# Side-chain substitutions in a nanobody modelled against chloramphenicol phosphotransferase

A surface that mixes charged and nonpolar groups poses a chemical problem: a binder must cover the nonpolar patches without stripping water from charges that it cannot pair. The site considered here, on chloramphenicol phosphotransferase from Lachnospiraceae, was of this kind, with acidic and basic residues set among aromatic and aliphatic ones on helices and loops.

Target sequence: MKRGKVIFLNGVSSSGKTTLAWKIQDLAKEPYYQISQDMFCEIWPGQFWTIMPEKIFNHTMSLMYSTVRMFVDKGENVVLDHVLLCDEKLKSDNGEATLQEFKEIMNDVKVLYVKVECPIEELQRREKLRGNREVGLAESQIELLNPQHDYDIVINTYNDNTEVSAKRILELIGHE

Starting nanobody (VHH, 112 residues): EVQLVESGGGLVQAGGSLRLSCVASGIIGNLDFAAWYRQPPGNERDWVATIKPRGTDYADSVKGRFTVSRDNAKNTLYLQMNSLEPEDTATYYCWDMMLVIWGQGTLVTVSS

In silico complex, binder last:
């Protein structure tokens, strides 16, 4: 059976990942299922988050990764919309939900790893539109992501046209 | 460094009101998936309320008296507590699912 492919979009909140994921779906010549971190966080009943409070996010991400693998094994393509932060910077035991762990789970799958960035000034502007936020918060979240050499490509959502970026991603994963 | 900071606790008479705040500092978070918990003296931490993009939920013991809200302008989660009872005496914590961290807590004491 032909396996599906994965486009792994990782970036901070408000970076434009969701808009990019939708454009990828629109331009792809075959279907891509959007799977997102928010979808999985929504399904947990909040009153039970405390049964493993320090590990609940990693547990939830592990379930998401298993779901992505299941789609791929069934021949379905996935665009994964993720905010995966480096555990060391959070000073919590988030367990094994790391970029390296995801790469190991998908080691025999065609995955394009995309870092989604946005300049600090634009992130601050987007934060104000969603709700006024203190200056400087965007910089700390940007530094919490894995370094650029862990990704196949870096996309700048402020400087790059979304359609051009989506076409570039689709070219790299082999849909051109 | 990422922190959740609760504030607004204090001493209040039974029947009174308080509004607690929780601010995420040091990171762009939006507290989209967040919760309030409380720990009564000498007891385990109990769930109070949850806020998610699709809605809010409350423990039965606080329904109708407590309301969770979010001020996106200040990246702040609120817990409005009305009709307070002595049994509401506890240290109140906020928690964020994505960050997987607790705040330091804010003490609420409700006197008879």
């Amino acid at each position: 059976m032909k396996r599906g492919k994965v486009i792994f979009l990782n970036g901070v909140s408000s970076s434009g990942k969701t808009t990019l994921a939708w454009k990828i779906q629109d331009l792809a010549k075959e279907p891509y299922y959007q799977i997102s971190q928010d979808m999985f966080c929504e399904i947990w009943p909040g009153q039970f988050w405390t049964i493993m409070p320090e590990k609940i996010f990693n547990h939830t991400m592990s379930l998401m990764y298993s779901t992505v693998r299941m789609f791929v094994d069934k021949g379905e393509n996935v665009v994964l919309d993720h905010v995966l932060l480096c555990d060391e910077k959070l000073k919590s035991d988030n367990g094994e939900a790391t970029l390296q762990e995801f790469k190991e789970i998908m080691n025999d799958v065609k995955v394009l790893y995309v870092k989604v960035e946005c300049p600090i000034e634009e992130l601050q502007r987007r934060e104000k539109l969603r709700g006024n936020r203190e200056v400087g918060l965007a910089e700390s979240q940007i530094e919490l992501l894995n370094p650029q050499h862990d990704y196949d490509i870096v996309i700048n959502t402020y400087n790059d046209n979304t359609e051009v970026s989506a076409k570039r991603i689709l070219e790299l994963i082999g849909h051109e | 460094e990422v922190q959740l900071v609760e504030s607004g606790g204090g001493l209040v008479q039974a029947g009174g009101s308080l509004r607690l705040s929780c601010v995420a500092s040091g990171i762009i978070g939006n507290l989209d998936f967040a919760a309030w918990y409380r720990q009564p003296p000498g007891n385990e931490r109990d769930w109070v309320a949850t806020i998610k993009p699709r809605g809010t939920d409350y423990a039965d013991s606080v329904k109708g008296r407590f309301t969770v809200s979010r001020d996106n302008a200040k990246n702040t989660l609120y817990l409005q507590m009305n009709s307070l009872e002595p049994e509401d005496t506890a240290t109140y914590y906020c928690w964020d699912m994505m960050l997987v961290i607790w705040g330091q807590g804010t003490l609420v004491t409700v006197s008879s």

All structures and binding effects described here were inferred by computation, and none was observed experimentally. Residues were numbered sequentially along each chain, without an antibody numbering scheme. In each round, a script made substitutions in the current lead, which at first was the starting nanobody.

## 1. F33->T

F33, in the binder's CDR1, lay against target D38, C41, E42 and W49. With threonine in its place, the nanobody was predicted to bind far worse, and the substitution was discarded. No reliable pose emerged. A small polar side chain probably could not fill the space that the phenyl ring had occupied.

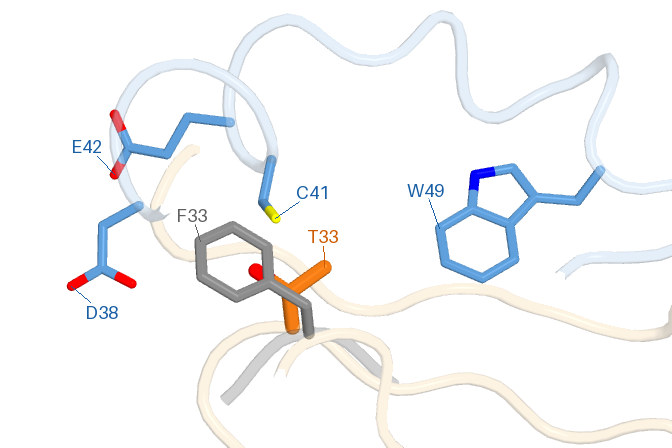
Binder F33->T beside target D38, C41, E42 and W49, with the old side chain in gray, the new one in orange and target residues in blue. Each close-up shows one of several predicted models, with close polar atoms joined by dashes; the discussion ignores those that don't recur across predictions.

## 2. V100->M

Methionine replaced V100 of CDR3, which had touched target E54 and F57. The variant was predicted to bind better and became the current lead. M100 kept both contacts and also reached target K55. Its longer, flexible side chain plausibly covered more of the aromatic ring and the hydrocarbon portions of the charged residues.

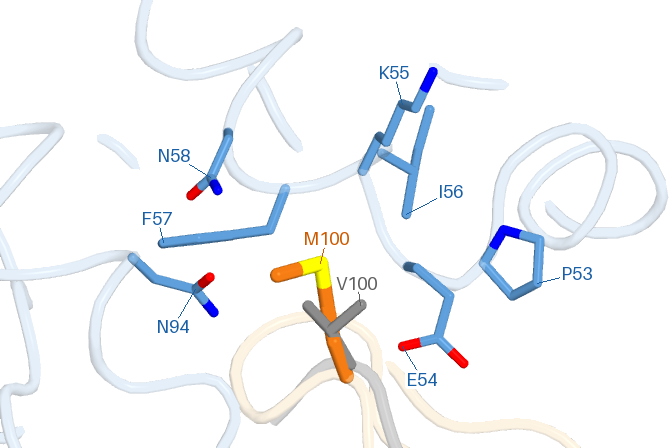
Binder V100->M with nearby target residues, including E54, K55 and F57.

## 3. M98->P

Binder M98, in CDR3, rested on target F57 and V83 before it was changed to proline. Predicted binding was far worse, so methionine stayed. The complex could not be modelled with confidence. Proline would both shorten the nonpolar reach and constrain the loop backbone, and either effect could have been responsible.

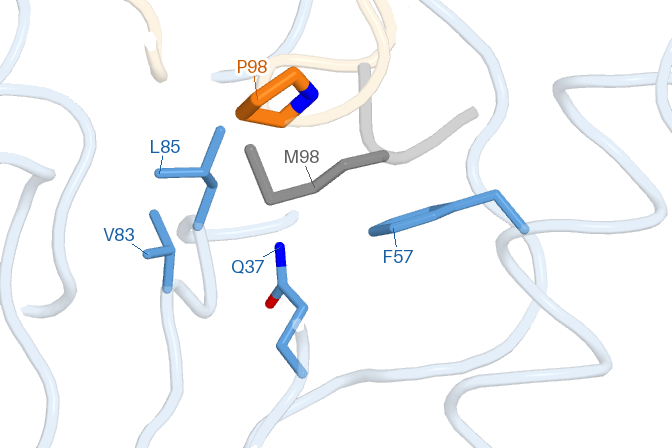
Binder M98->P near target Q37, F57, V83 and L85.

## 4. F33->D

Aspartate was substituted for binder F33, the ring that met target D38, C41, E42 and W49. This variant was predicted to bind far worse than the current lead and was dropped. It gave no dependable pose. Repulsion from the target's acidic residues may have contributed, but loss of the ring was the simpler inference, since uncharged threonine had also fared badly.

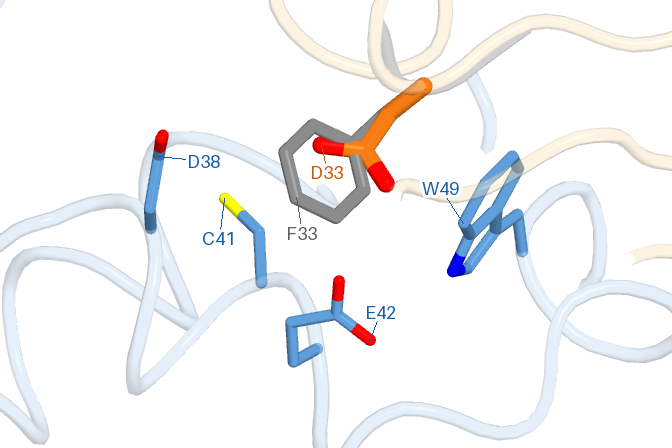
Binder F33->D, laid onto the earlier design's pose, with target D38, C41, E42 and W49.

## 5. G29->H and P53->L

Binder G29, in CDR1, had no consistent target contact, while binder P53, in CDR2, touched target E42. With histidine and leucine at these positions, the nanobody was predicted to bind better, and both substitutions joined M100 in the current lead.

H29 only grazed target R130, whereas L53 lay against target D38 and hydrogen-bonded to E42 through its backbone. Elsewhere, binder I28 gained contact with target L123 and R126, and binder N75 with target R130. Removing proline frees a backbone NH, which may explain the new hydrogen bond, but neither substitution was tested alone and the credit could not be divided.

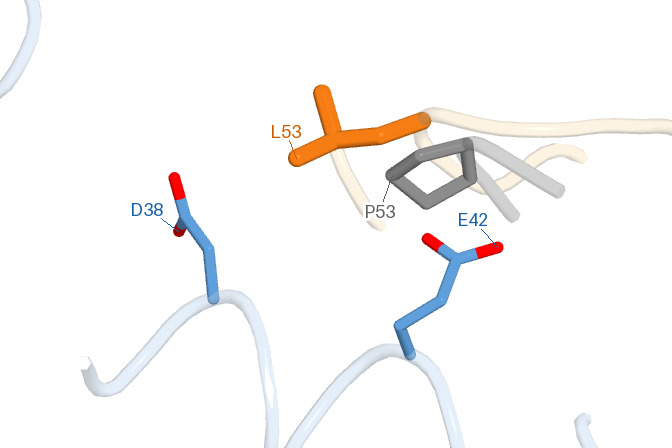
Binder P53->L beside target D38 and E42.

## 6. F33->Y and A35->K

This round added a hydroxyl to binder F33 and placed lysine at binder A35. Both CDR1 residues had touched target W49, and F33 had also met D38, C41 and E42. The pair was predicted to bind far worse and was not retained. No trustworthy pose was available to separate the effects. Crowding near target W49 was one possible cause, and burial of a polar or charged group was another.

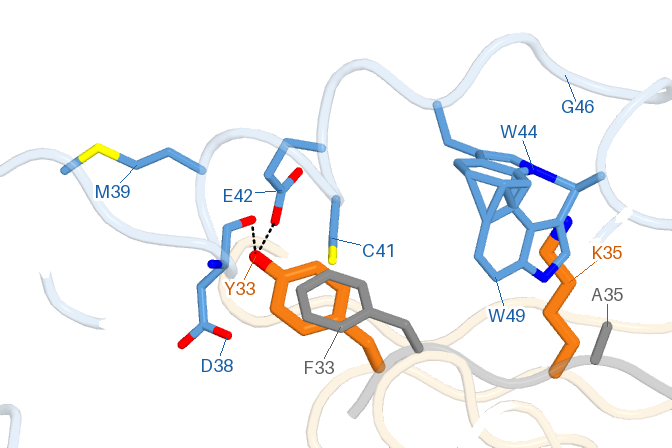
Binder F33->Y and A35->K among target residues including D38, E42, W44 and W49.

## 7. F33->V and R54->Y

Valine replaced binder F33 at the patch formed by target D38, C41, E42 and W49. Tyrosine replaced CDR2 residue R54, which had lain against target E42 and made a backbone hydrogen bond to it. The outcome was far worse predicted binding, and the current lead stood. The variant could not be placed reliably. This fitted a need for phenylalanine at position 33, although losing a positive charge near target E42 might also have mattered.

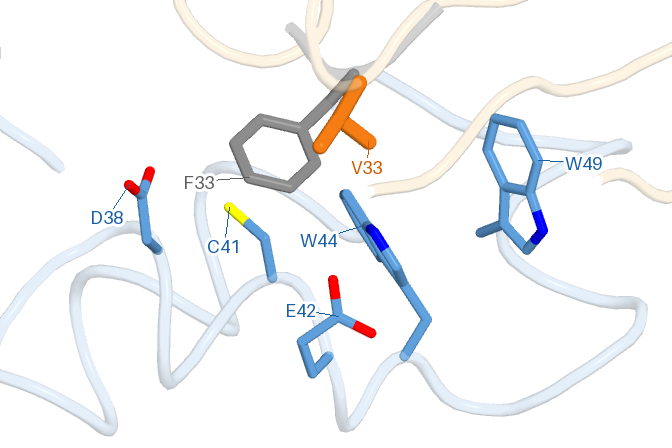
Binder F33->V with target D38, C41, E42, W44 and W49.

## 8. G26->A and A35->W

In CDR1, the backbone of G26 hydrogen-bonded to target Q141, and A35 touched target W49. Enlarged to alanine and tryptophan, respectively, they gave a variant that was predicted to bind far worse and was set aside.

The nanobody shifted on the target. W35 met target W44, and A26 only brushed target R130 and Q141. New contacts formed elsewhere, but binder F33 lost target W49, and binder Y37 lost its hydrogen bond to target T50. The bulky indole may have displaced its neighbors, though its effect was not isolated.

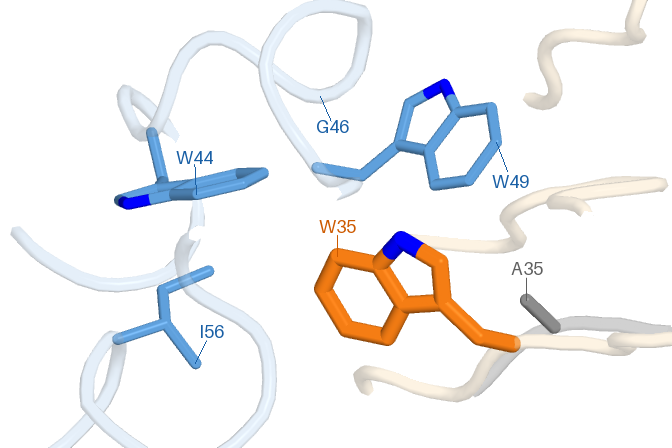
Binder A35->W near target W44, G46, W49 and I56.

## 9. D57->E

CDR2 residue D57, which had no stable partner on the target, was lengthened to glutamate. Predicted binding was essentially unchanged, and the current lead kept aspartate. E57 formed a hydrogen bond to the backbone of target G46, while binder I28 lost contact with target R126. The changes may have offset each other, or the new bond may have offered little over bonding to water.

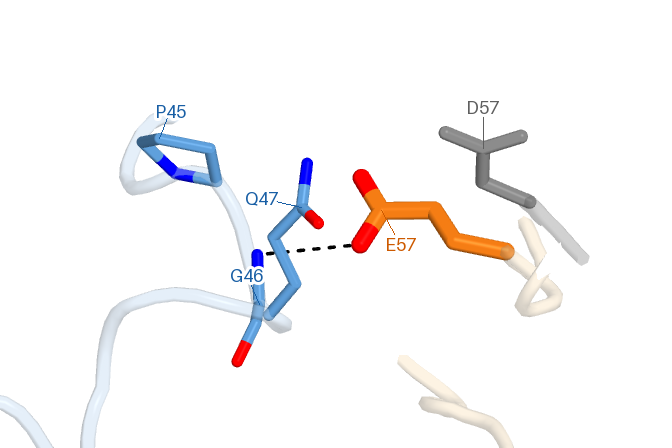
Binder D57->E beside target P45, G46 and Q47.

## 10. L53->I

Binder L53, which touched target D38 and made a backbone hydrogen bond to E42, was exchanged for isoleucine. The two isomers were predicted to bind about equally well, and leucine remained. I53 preserved both interactions, and binder I28 gained contact with target E127. The branching pattern apparently mattered little, as would be expected if the backbone supplied much of the interaction.

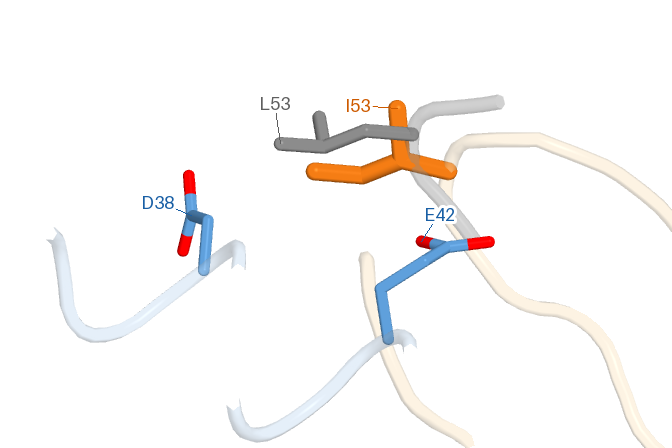
Binder L53->I beside target D38 and E42.

## 11. H29->R and A35->L

Arginine replaced binder H29, which had only skimmed target R130, and leucine replaced binder A35, next to target W49. The variant was predicted to bind far worse and was rejected. Its pose was too uncertain to interpret. Each enlargement of A35 had accompanied a large loss, which suggested limited room there, but each had come with another substitution. Here, repulsion between R29 and target R130 was also possible.

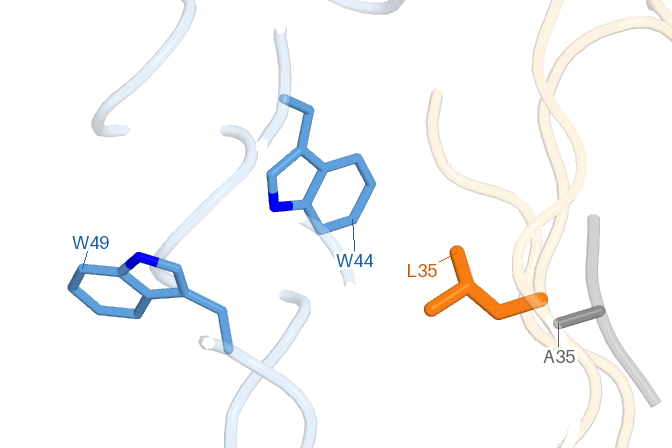
Binder A35->L with target W44 and W49.

## 12. I27->Q

I27, in CDR1, lay against target L85 and Q141, with its backbone hydrogen-bonded to target R130. The glutamine variant was predicted to bind worse and was not carried forward. Q27 made only marginal contact with target R133 and L137. Binder I28 exchanged target L123 and R126 for L144, and binder M100 lost target S92. A polar amide probably anchored this loop less well than an aliphatic side chain.

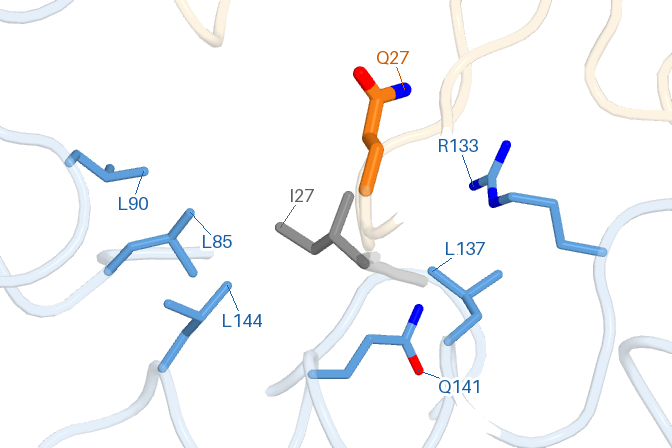
Binder I27->Q among target residues including L85, R133, L137 and Q141.

## 13. M100->R

In the current lead, binder M100 touched target E54, K55, I56, F57 and S92. Changing it to arginine made predicted binding worse, so methionine was kept. R100 contacted only target F57 and N94. Binder Y37 and W47 rearranged their contacts, and binder F33 lost target W49. No salt bridge to target E54 appeared, which suggested that nonpolar fit counted for more here than an opposite charge.

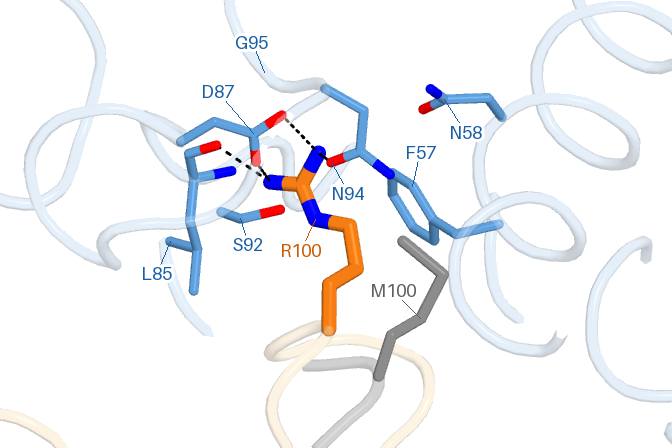
Binder M100->R near target residues including F57, S92 and N94.

## 14. I27->Y and L53->Y

Tyrosine was introduced at binder I27, which had rested on target L85 and Q141, and at binder L53, which had rested on target D38. The double variant was predicted to bind worse, leaving the current lead in place.

Y53 kept the D38 contact and the backbone bond to target E42, and it added a hydrogen bond to D38. Binder L99 also gained target L90, but Y27 scarcely reached target L137 and Q141. Given round 12, poorer packing at position 27 was the likelier cause, although a cost from Y53 could not be excluded.

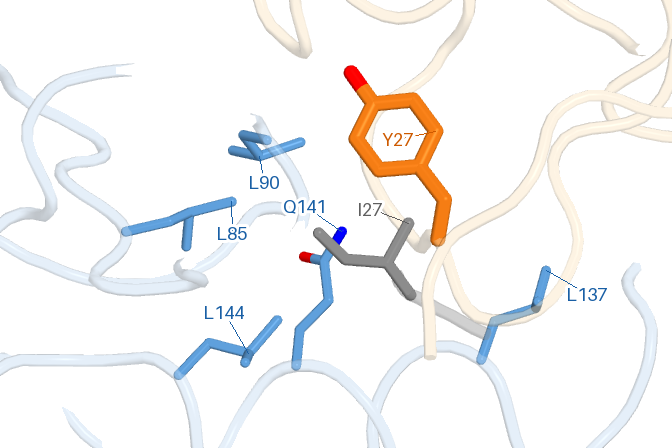
Binder I27->Y with target L85, L90, L137, Q141 and L144.

## 15. I28->E and L99->T

Glutamate replaced CDR1 residue I28, which had touched target L123 and R126. Threonine replaced CDR3 residue L99, whose backbone had hydrogen-bonded to that of target S92. Binding was predicted to be far worse, and neither substitution was kept.

In the altered pose, E28 made only glancing contact with target V12, S13 and L123, while T99 met target L90. Binder N75, W95 and M97 lost target R130, P53 and I56, respectively. Either a charge beside target L123 or a disturbed CDR3 backbone might have caused the movement.

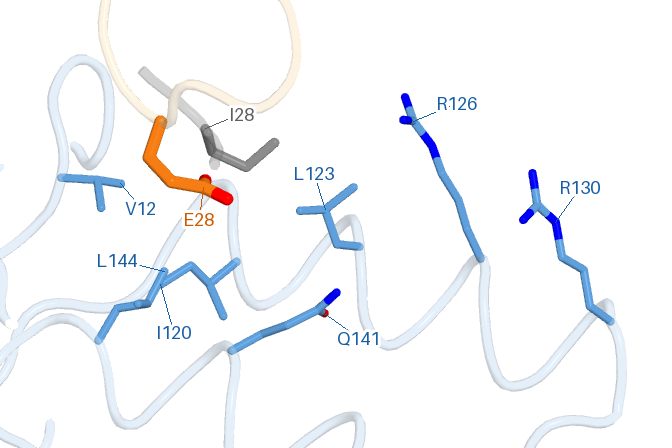
Binder I28->E among target residues including V12, L123, R126 and R130.

## 16. G55->I and L99->V

CDR2 residue G55, in faint contact with target E42, became isoleucine, and binder L99, the backbone partner of target S92, became valine. The variant was predicted to bind far worse and was discarded.

The pose moved, leaving I55 and V99 only lightly touching target E42 and L90, respectively. Binder L53 lost its bond to target E42, and binder I28 left target L123 and R126. Valine, like threonine, is beta-branched and may have disfavored the backbone pairing with S92. The loss of a flexible glycine in CDR2 was an equally plausible explanation.

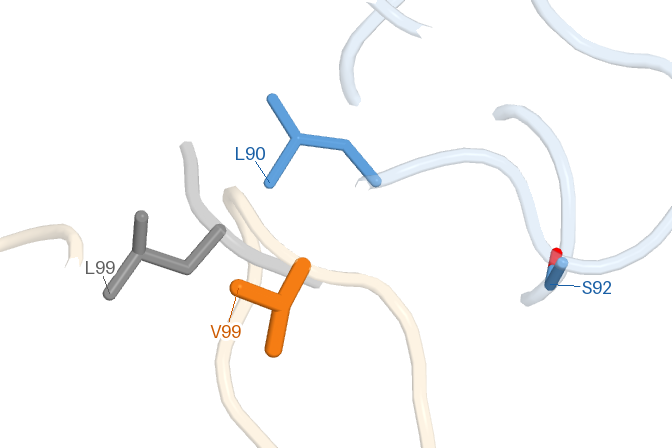
Binder L99->V beside target L90 and S92.

## 17. G26->F

Phenylalanine replaced binder G26, whose backbone had hydrogen-bonded to target Q141. Predicted binding stayed about the same, and the current lead was retained. The F26 backbone bonded to target R130, while binder I27 took over the bond to Q141 and gained target L123 and A138. Binder I28 lost target L123 and R126, and binder Y37 lost its bond to target T50. CDR1 seemed able to trade contacts, and this tolerance pointed toward A35->W as the main liability in round 8.

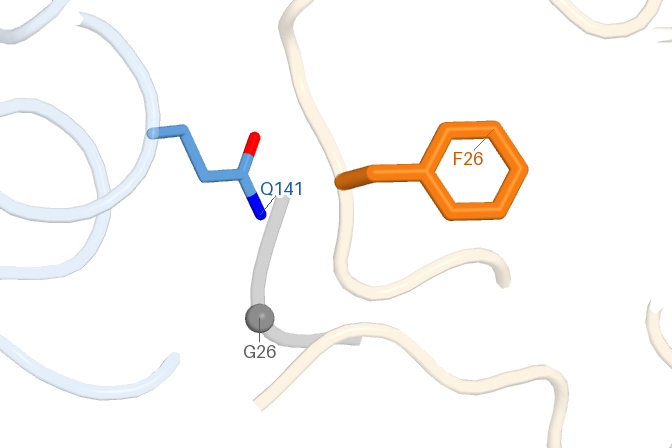
Binder G26->F near target Q141, with the old binder laid onto the new pose.

## The resulting design and the preferences of the site

The best design overall was the lead from round 5, which carried G29->H, P53->L and V100->M. It was predicted to bind far better than the starting nanobody, and its interface was modelled with moderate confidence.

Final sequence: EVQLVESGGGLVQAGGSLRLSCVASGIIHNLDFAAWYRQPPGNERDWVATIKLRGTDYADSVKGRFTVSRDNAKNTLYLQMNSLEPEDTATYYCWDMMLMIWGQGTLVTVSS

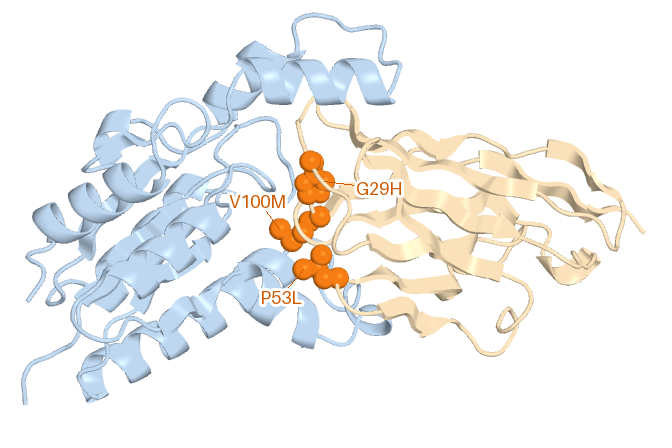
The whole final complex, with the target in pale blue, the binder in pale orange and the side chains that differ from the start as orange spheres.

The predictions favored a largely nonpolar core around target W49, formed by binder F33, A35, W95 and M97, of which the last two were never varied. Phenylalanine was preferred at position 33, and paired substitutions suggested keeping position 35 small. In CDR3, the models favored methionines at 98 and 100 against target F57, with leucine at 99 pairing its backbone with target S92. Around this core they favored isoleucine at binder position 27 and, less certainly, at 28. Leucine or isoleucine suited binder position 53, whose backbone bonded to target E42, while positions 26 and 57 each tolerated a substitution without gain.

The predictions argued against shrinking binder F33, placing proline at 98, making 27 polar or charging 100. On the weaker evidence of paired substitutions, they also disfavored bulk at 35 and beta-branching at 99. Although the site was rich in charged residues, no variant that introduced a charge was predicted to bind better, and the models favored close nonpolar packing supported by backbone hydrogen bonds.